# Shaping a nanobody against a DUF2958 domain-containing protein

Target, a DUF2958 domain-containing protein: MPSGPMDEGSEEMQKLVTKAIEGKAPALYETDIEGRDPFEAVAVAHYFSVFNGWDWYMTEYDPASRMAYGFVNGLEGEFGYFSIAEFEQANKAAGFELIERDAYWRPRRLSDIDRIG

Starting nanobody, numbered sequentially rather than by an antibody scheme: QVQLQESGGGLVQAGGSLRLSCAASGNTFSIDLMGWYRQAPGKERELVASIASNGYIVYADSVKGRFTISRDNAKNTVYLQMNSLKPEDTAVYYCAALIDWGEVLRTGLLSDAFYWGQGTQVTVSS

All structures and effects on binding described here are computed predictions, not measurements.

## Variant 1

Q: In the binder, N54 of CDR2 hydrogen-bonds to the backbone of target V50, and L105 of CDR3 rests against target E86 and F87. What does N54->L + L105->F do?

A: Predicted affinity is lower, so the starting design remains the running best. L54 trades the hydrogen bond for contact with target N52, while F105 additionally reaches target W56, A90 and I99. The lost bond or the bulkier ring could be responsible.

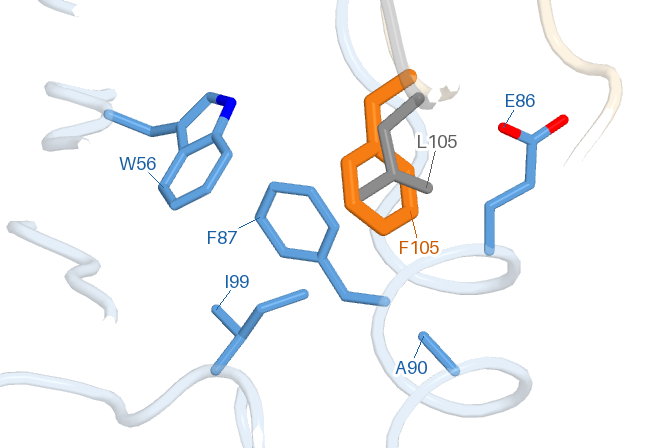
L105->F beside target W56, E86, F87, A90 and I99, with the old side chain gray, the new one orange and target residues blue. Here and below, any dashes link polar atoms that lie close in one sampled model; the text follows the consensus of the predictions, so the two can differ.

## Variant 2

Q: Binder L105 and F114, both in CDR3, lie against helical target residues, the first on E86 and F87 and the second on A93. How does L105->G + F114->G fare?

A: This variant is expected to be a far weaker binder. It cannot be placed reliably on the target. Removing two hydrophobic side chains probably strips away packing and loosens the loop, though their shares cannot be separated.

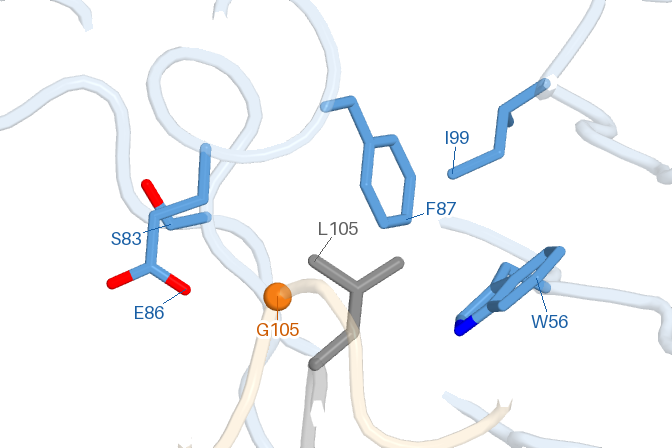
L105->G with target W56, S83, E86, F87 and I99.

## Variant 3

Q: In CDR3, G102 grazes target N52 and W54, and L109 grazes target E86. What follows from G102->F + L109->M?

A: The pair is predicted to impair binding severely. M109 stays peripheral, but F102 settles against target S49, N52, W54 and W56, while binder W101 loses target S49, N52 and W56. The new ring seems to displace its own neighbor.

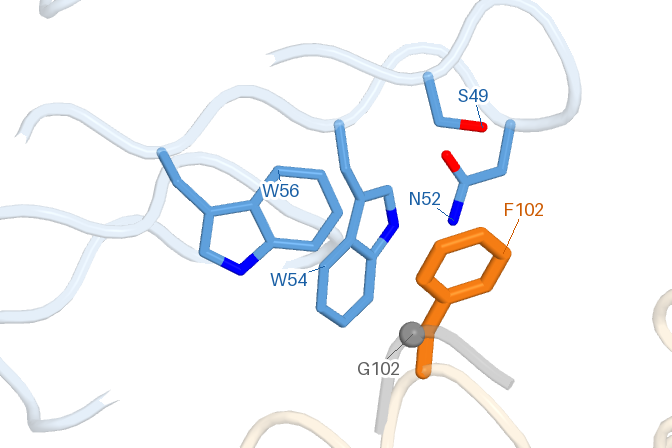
G102->F with target S49, N52, W54 and W56.

## Variant 4

Q: Binder G108 in CDR3 only brushes target E86. Does G108->N make a difference?

A: Predicted affinity is about the same, and the swap is not kept. Asparagine also just skims target E86, probably too loosely for its amide to matter.

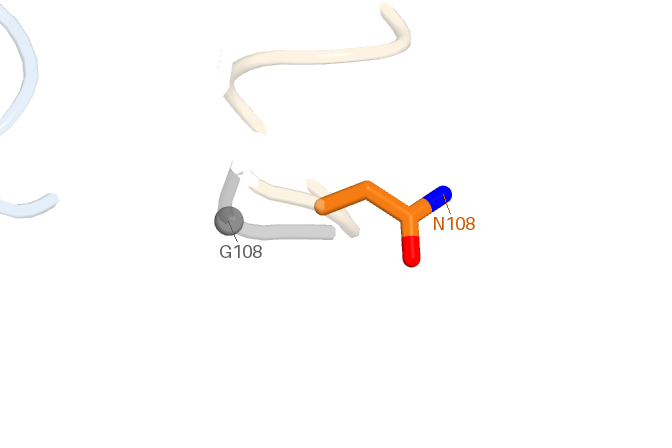
G108->N, with no target residue close enough to draw.

## Variant 5

Q: Binder S111 in CDR3 has no lasting contact with the target. What happens with S111->A?

A: Binding is predicted to be essentially unchanged, and serine stays. Alanine makes no lasting contact either, which suggests that the hydroxyl contributes little.

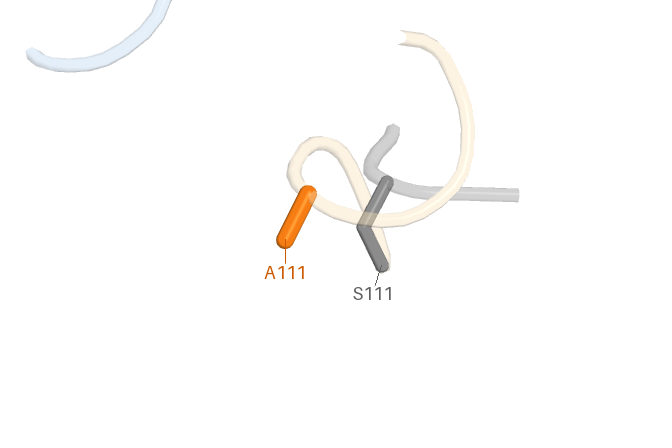
S111->A, with no target residue in drawing range.

## Variant 6

Q: Binder Y56 in CDR2 leans on target loop residues V50 and F51. What is the effect of Y56->L?

A: The variant is expected to bind about as well, so the running best stands. Leucine covers the same two residues, suggesting that this nonpolar patch needs neither a ring nor a hydroxyl from the binder.

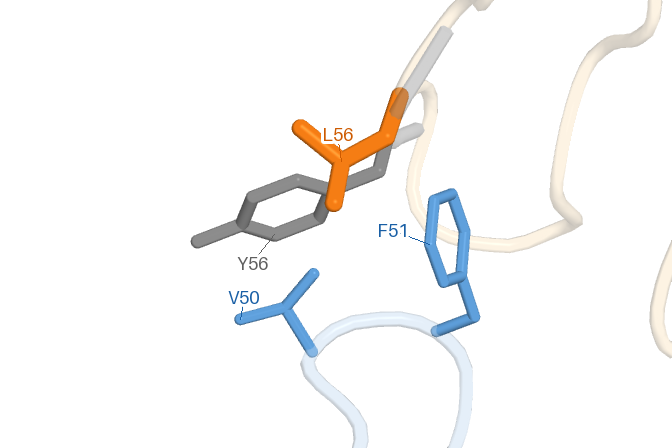
Y56->L with target V50 and F51.

## Variant 7

Q: Binder G108 sits at the fringe of target E86. How does G108->L compare with the running best?

A: Predicted affinity hardly moves, and glycine stays. Leucine does pack against target E86, but a nonpolar group probably gains little beside a charged side chain.

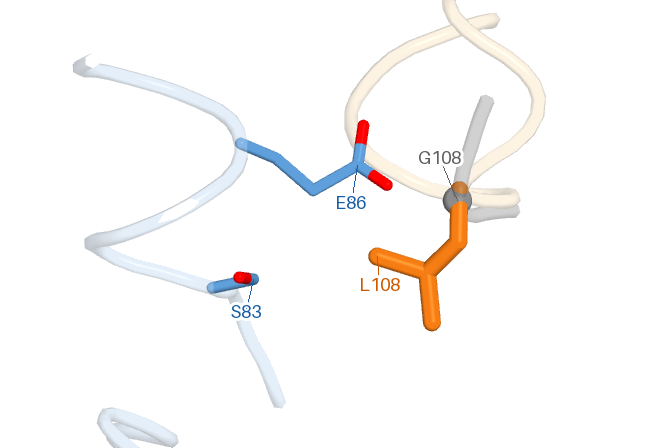
G108->L with target S83 and E86.

## Variant 8

Q: Binder G102 skims target N52 and W54, while binder L105 meets target E86 and F87. What comes of G102->S + L105->F?

A: The result is expected to be a weaker binder. S102 packs against target W54, and F105 against target W56, F87 and I99. However, binder E103 and R106 both lose target W54, so added bulk at either position may disturb how CDR3 sits.

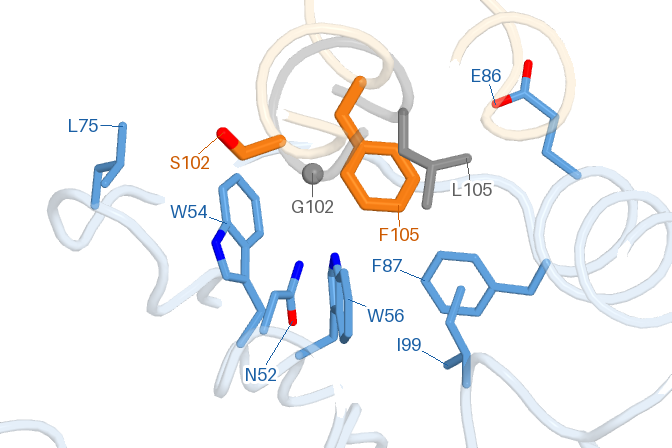
G102->S + L105->F with target residues including N52, W54, W56, F87 and I99.

## Variant 9

Q: Binder G102 lies just within reach of target N52 and W54. What does G102->D do alone?

A: Predicted affinity is far lower. No dependable bound arrangement emerges. Together with the phenylalanine and serine variants, this suggests that the loop needs glycine's small size or backbone freedom here.

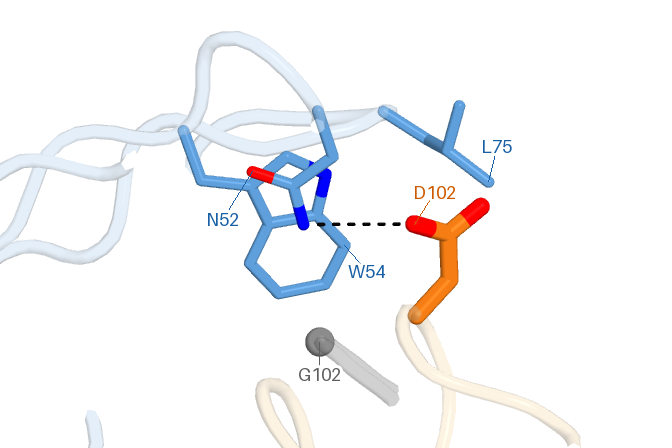
G102->D with target N52, W54 and L75.

## Variant 10

Q: In CDR3, E103 contacts target W54 and L75, and L110 contacts target A90. How does E103->D + L110->I fare?

A: The pair is predicted to improve binding, and both swaps enter the running best. The shorter D103 keeps target W54 but gives up L75. I110 contacts target Q89 and A90, its backbone hydrogen-bonds to target E86, and binder L109 now packs against E86 too. A closer fit along the helix may explain the gain, though neither swap is tested alone.

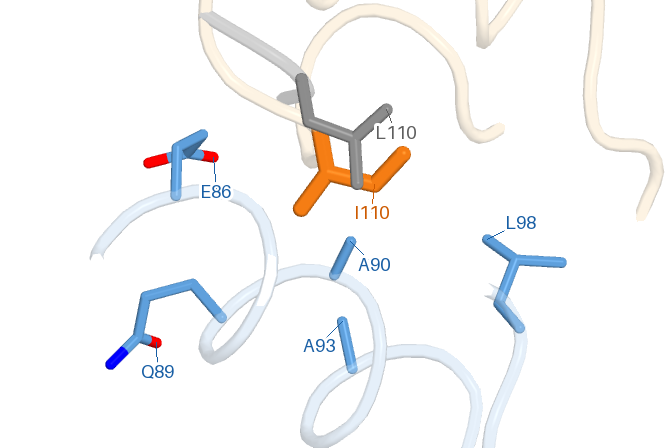
L110->I with target E86, Q89, A90, A93 and L98.

## Variant 11

Q: Binder F29 in CDR1 makes no persistent target contact. What happens with F29->D?

A: Predicted affinity is higher, and D29 is carried forward. Aspartate makes no persistent contact either, so the interface contacts do not explain the gain.

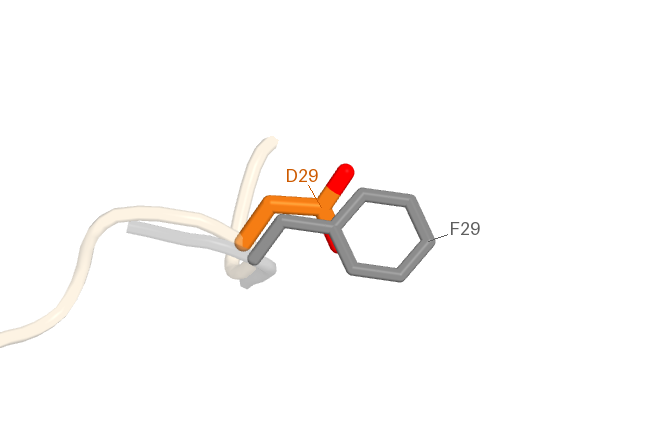
F29->D, with no target residue near enough to show.

## Variant 12

Q: Binder Y56 covers target V50 and F51. What does the larger ring of Y56->W do?

A: Expected binding stays level with the running best, which keeps tyrosine. Tryptophan touches the same pair, as leucine does, so this position appears to accept hydrophobic side chains of several sizes.

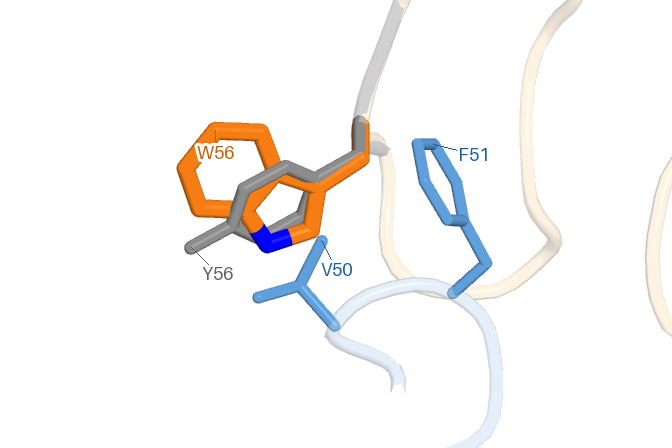
Y56->W with target V50 and F51.

## Variant 13

Q: Binder L105 sits against target E86 and F87. What is the effect of L105->H?

A: The swap is predicted to impair binding greatly. Histidine holds no stable target contact, and binder R106 loses its packing against target W54 and E78. A polar ring seems a poor substitute for leucine beside the nonpolar target F87.

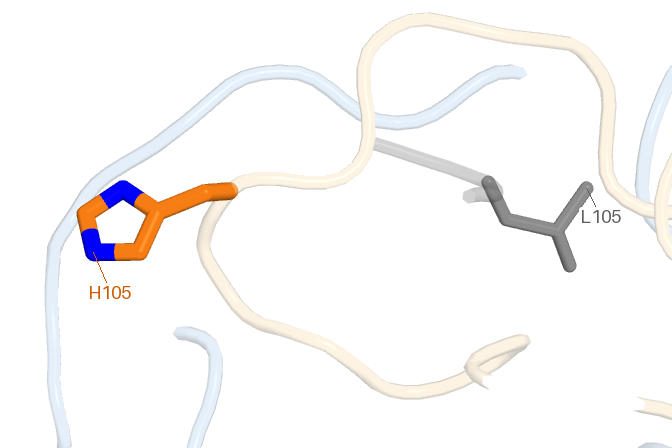
L105->H, with the old binder laid onto the new pose and no target residue close enough to draw.

## Variant 14

Q: Binder W101 in CDR3 spans target S49, N52, W56, L98 and I99. What follows from W101->T?

A: A much weaker binder is expected. Threonine hydrogen-bonds to target N52 but packs only against target L98. Although binder L105 picks up target W56 and I99, the new interactions apparently cannot replace the broad indole surface.

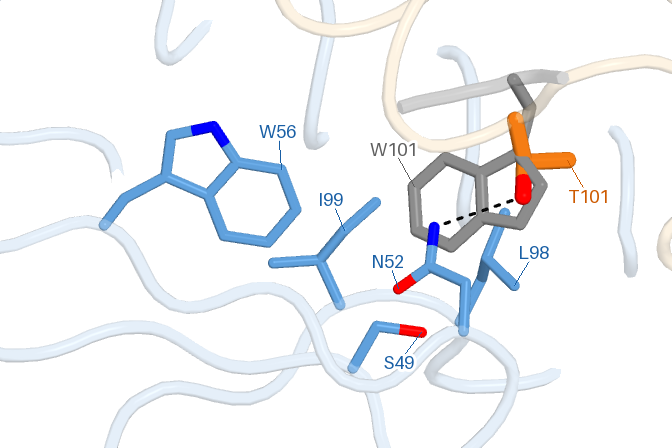
W101->T with target S49, N52, W56, L98 and I99.

## Variant 15

Q: Binder L105 contacts target E86 and F87, while binder I110 contacts target Q89 and A90 and bonds through its backbone to E86. What does L105->N + I110->F do?

A: Predicted affinity is much lower. The binder shifts, with N105 hydrogen-bonding to the backbone of target Y81 and F110 keeping only target A90. Binder D103 and R106 both lose target W54. Losing leucine is a plausible cause, given the histidine result, but the bulkier F110 may contribute.

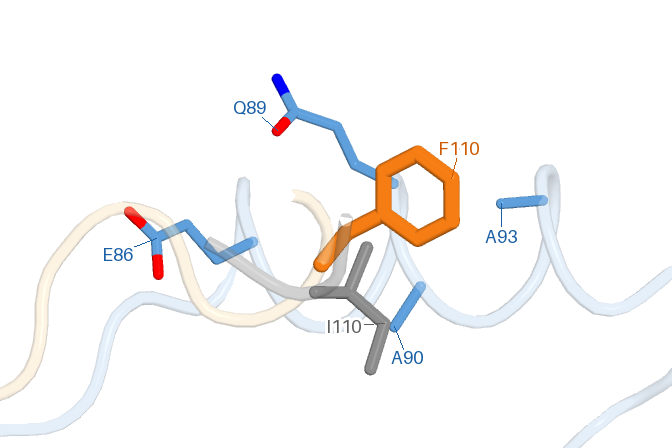
I110->F with target E86, Q89, A90 and A93.

## Variant 16

Q: Binder A52 in CDR2 touches target F51, and binder L109 touches target E86. How does A52->S + L109->Y compare?

A: No real change in binding is predicted, and neither swap is kept. Each new side chain retains its predecessor's partner, suggesting some tolerance at both sites.

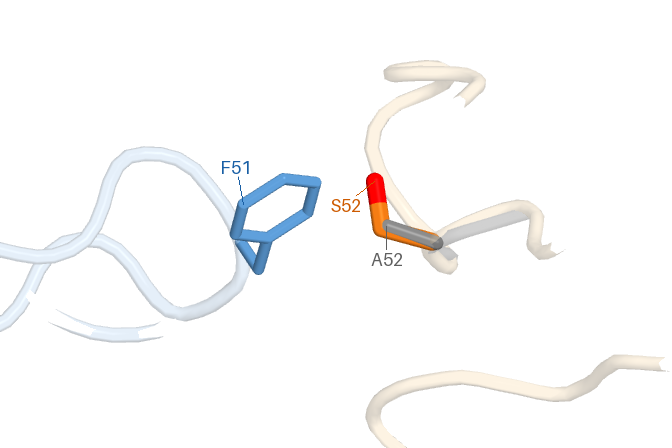
A52->S with target F51.

## Variant 17

Q: In the running best, L33 of CDR1 lies against target F51 and F96. What happens with L33->Q?

A: This variant is expected to be a stronger binder and becomes the running best. Glutamine keeps only target F51, while binder N54 gains a hydrogen bond to that residue's backbone. The benefit may therefore be indirect, through better seating of CDR2.

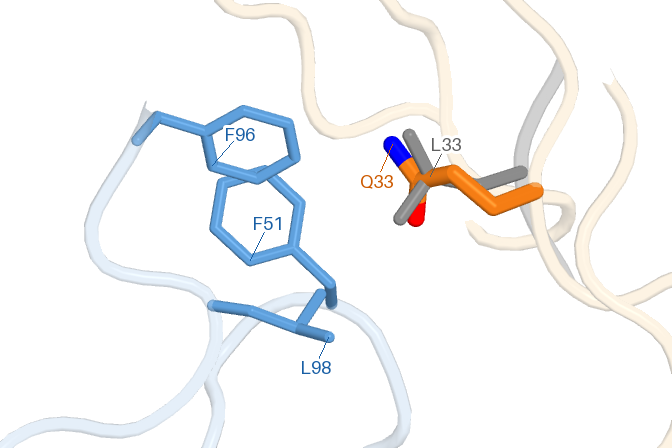
L33->Q with target F51, F96 and L98.

## Variant 18

Q: Binder L98 in CDR3 meets the target's own L98. What comes of L98->R?

A: Predicted affinity is far lower, and leucine stays. Arginine still reaches target L98, but binder D103 loses target W54 and binder L109 loses target E86. A long, charged side chain in this nonpolar spot probably unsettles CDR3.

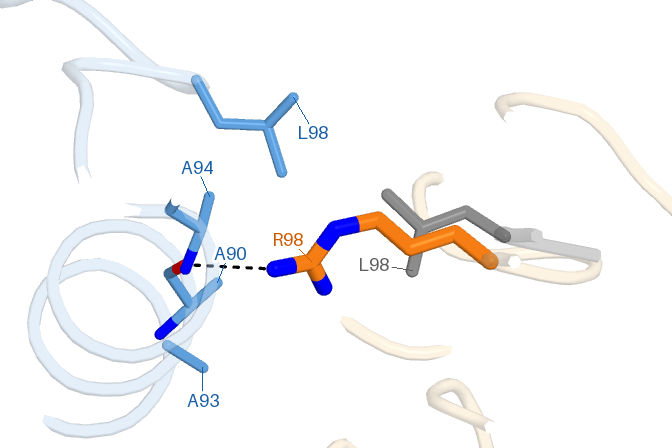
Binder L98->R with target A90, A93, A94 and L98.

## What this target wants

The overall best design is variant 17, carrying F29->D + L33->Q + E103->D + L110->I. Its predicted affinity is far higher than the starting design's, and its interface is modelled with confidence.

Final nanobody: QVQLQESGGGLVQAGGSLRLSCAASGNTDSIDQMGWYRQAPGKERELVASIASNGYIVYADSVKGRFTISRDNAKNTVYLQMNSLKPEDTAVYYCAALIDWGDVLRTGLISDAFYWGQGTQVTVSS

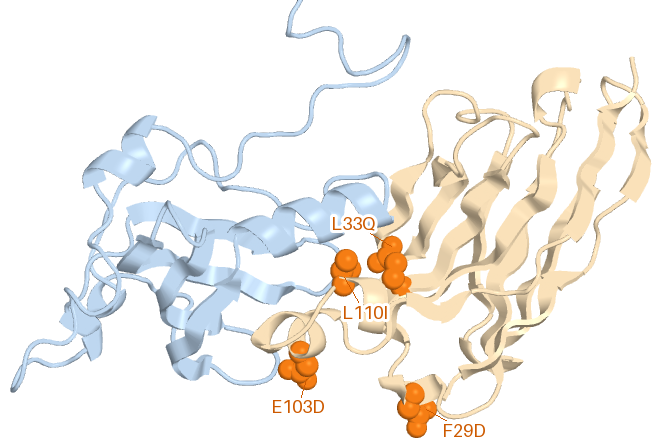
The final complex, with the target pale blue, the binder pale orange and side chains that differ from the start as orange spheres.

The predictions favor a hydrophobic core in CDR3: tryptophan at 101 across target S49, N52, W56, L98 and I99, leucine at 105 against target E86 and F87, and leucine at 98 against target L98, with glycine kept at 102. Binder D103 on target W54 and binder I110 on target Q89 and A90 are favored as a pair. Binder R106 forms a salt bridge with target E78, and framework Y37 bonds to the backbone of target A94, though neither is varied.

Around target V50 and F51, the predictions favor a binder with glutamine at 33 and a sizable hydrophobic side chain at 56, with N54 supplying hydrogen bonds to the target backbone. Aspartate is preferred at binder position 29 for unclear reasons, while positions 52, 108, 109 and 111 tolerate the swaps tried.

The predictions argue against shrinking binder W101, adding a side chain at 102, placing arginine at 98, or trading L105 for glycine, a polar residue or an aromatic ring.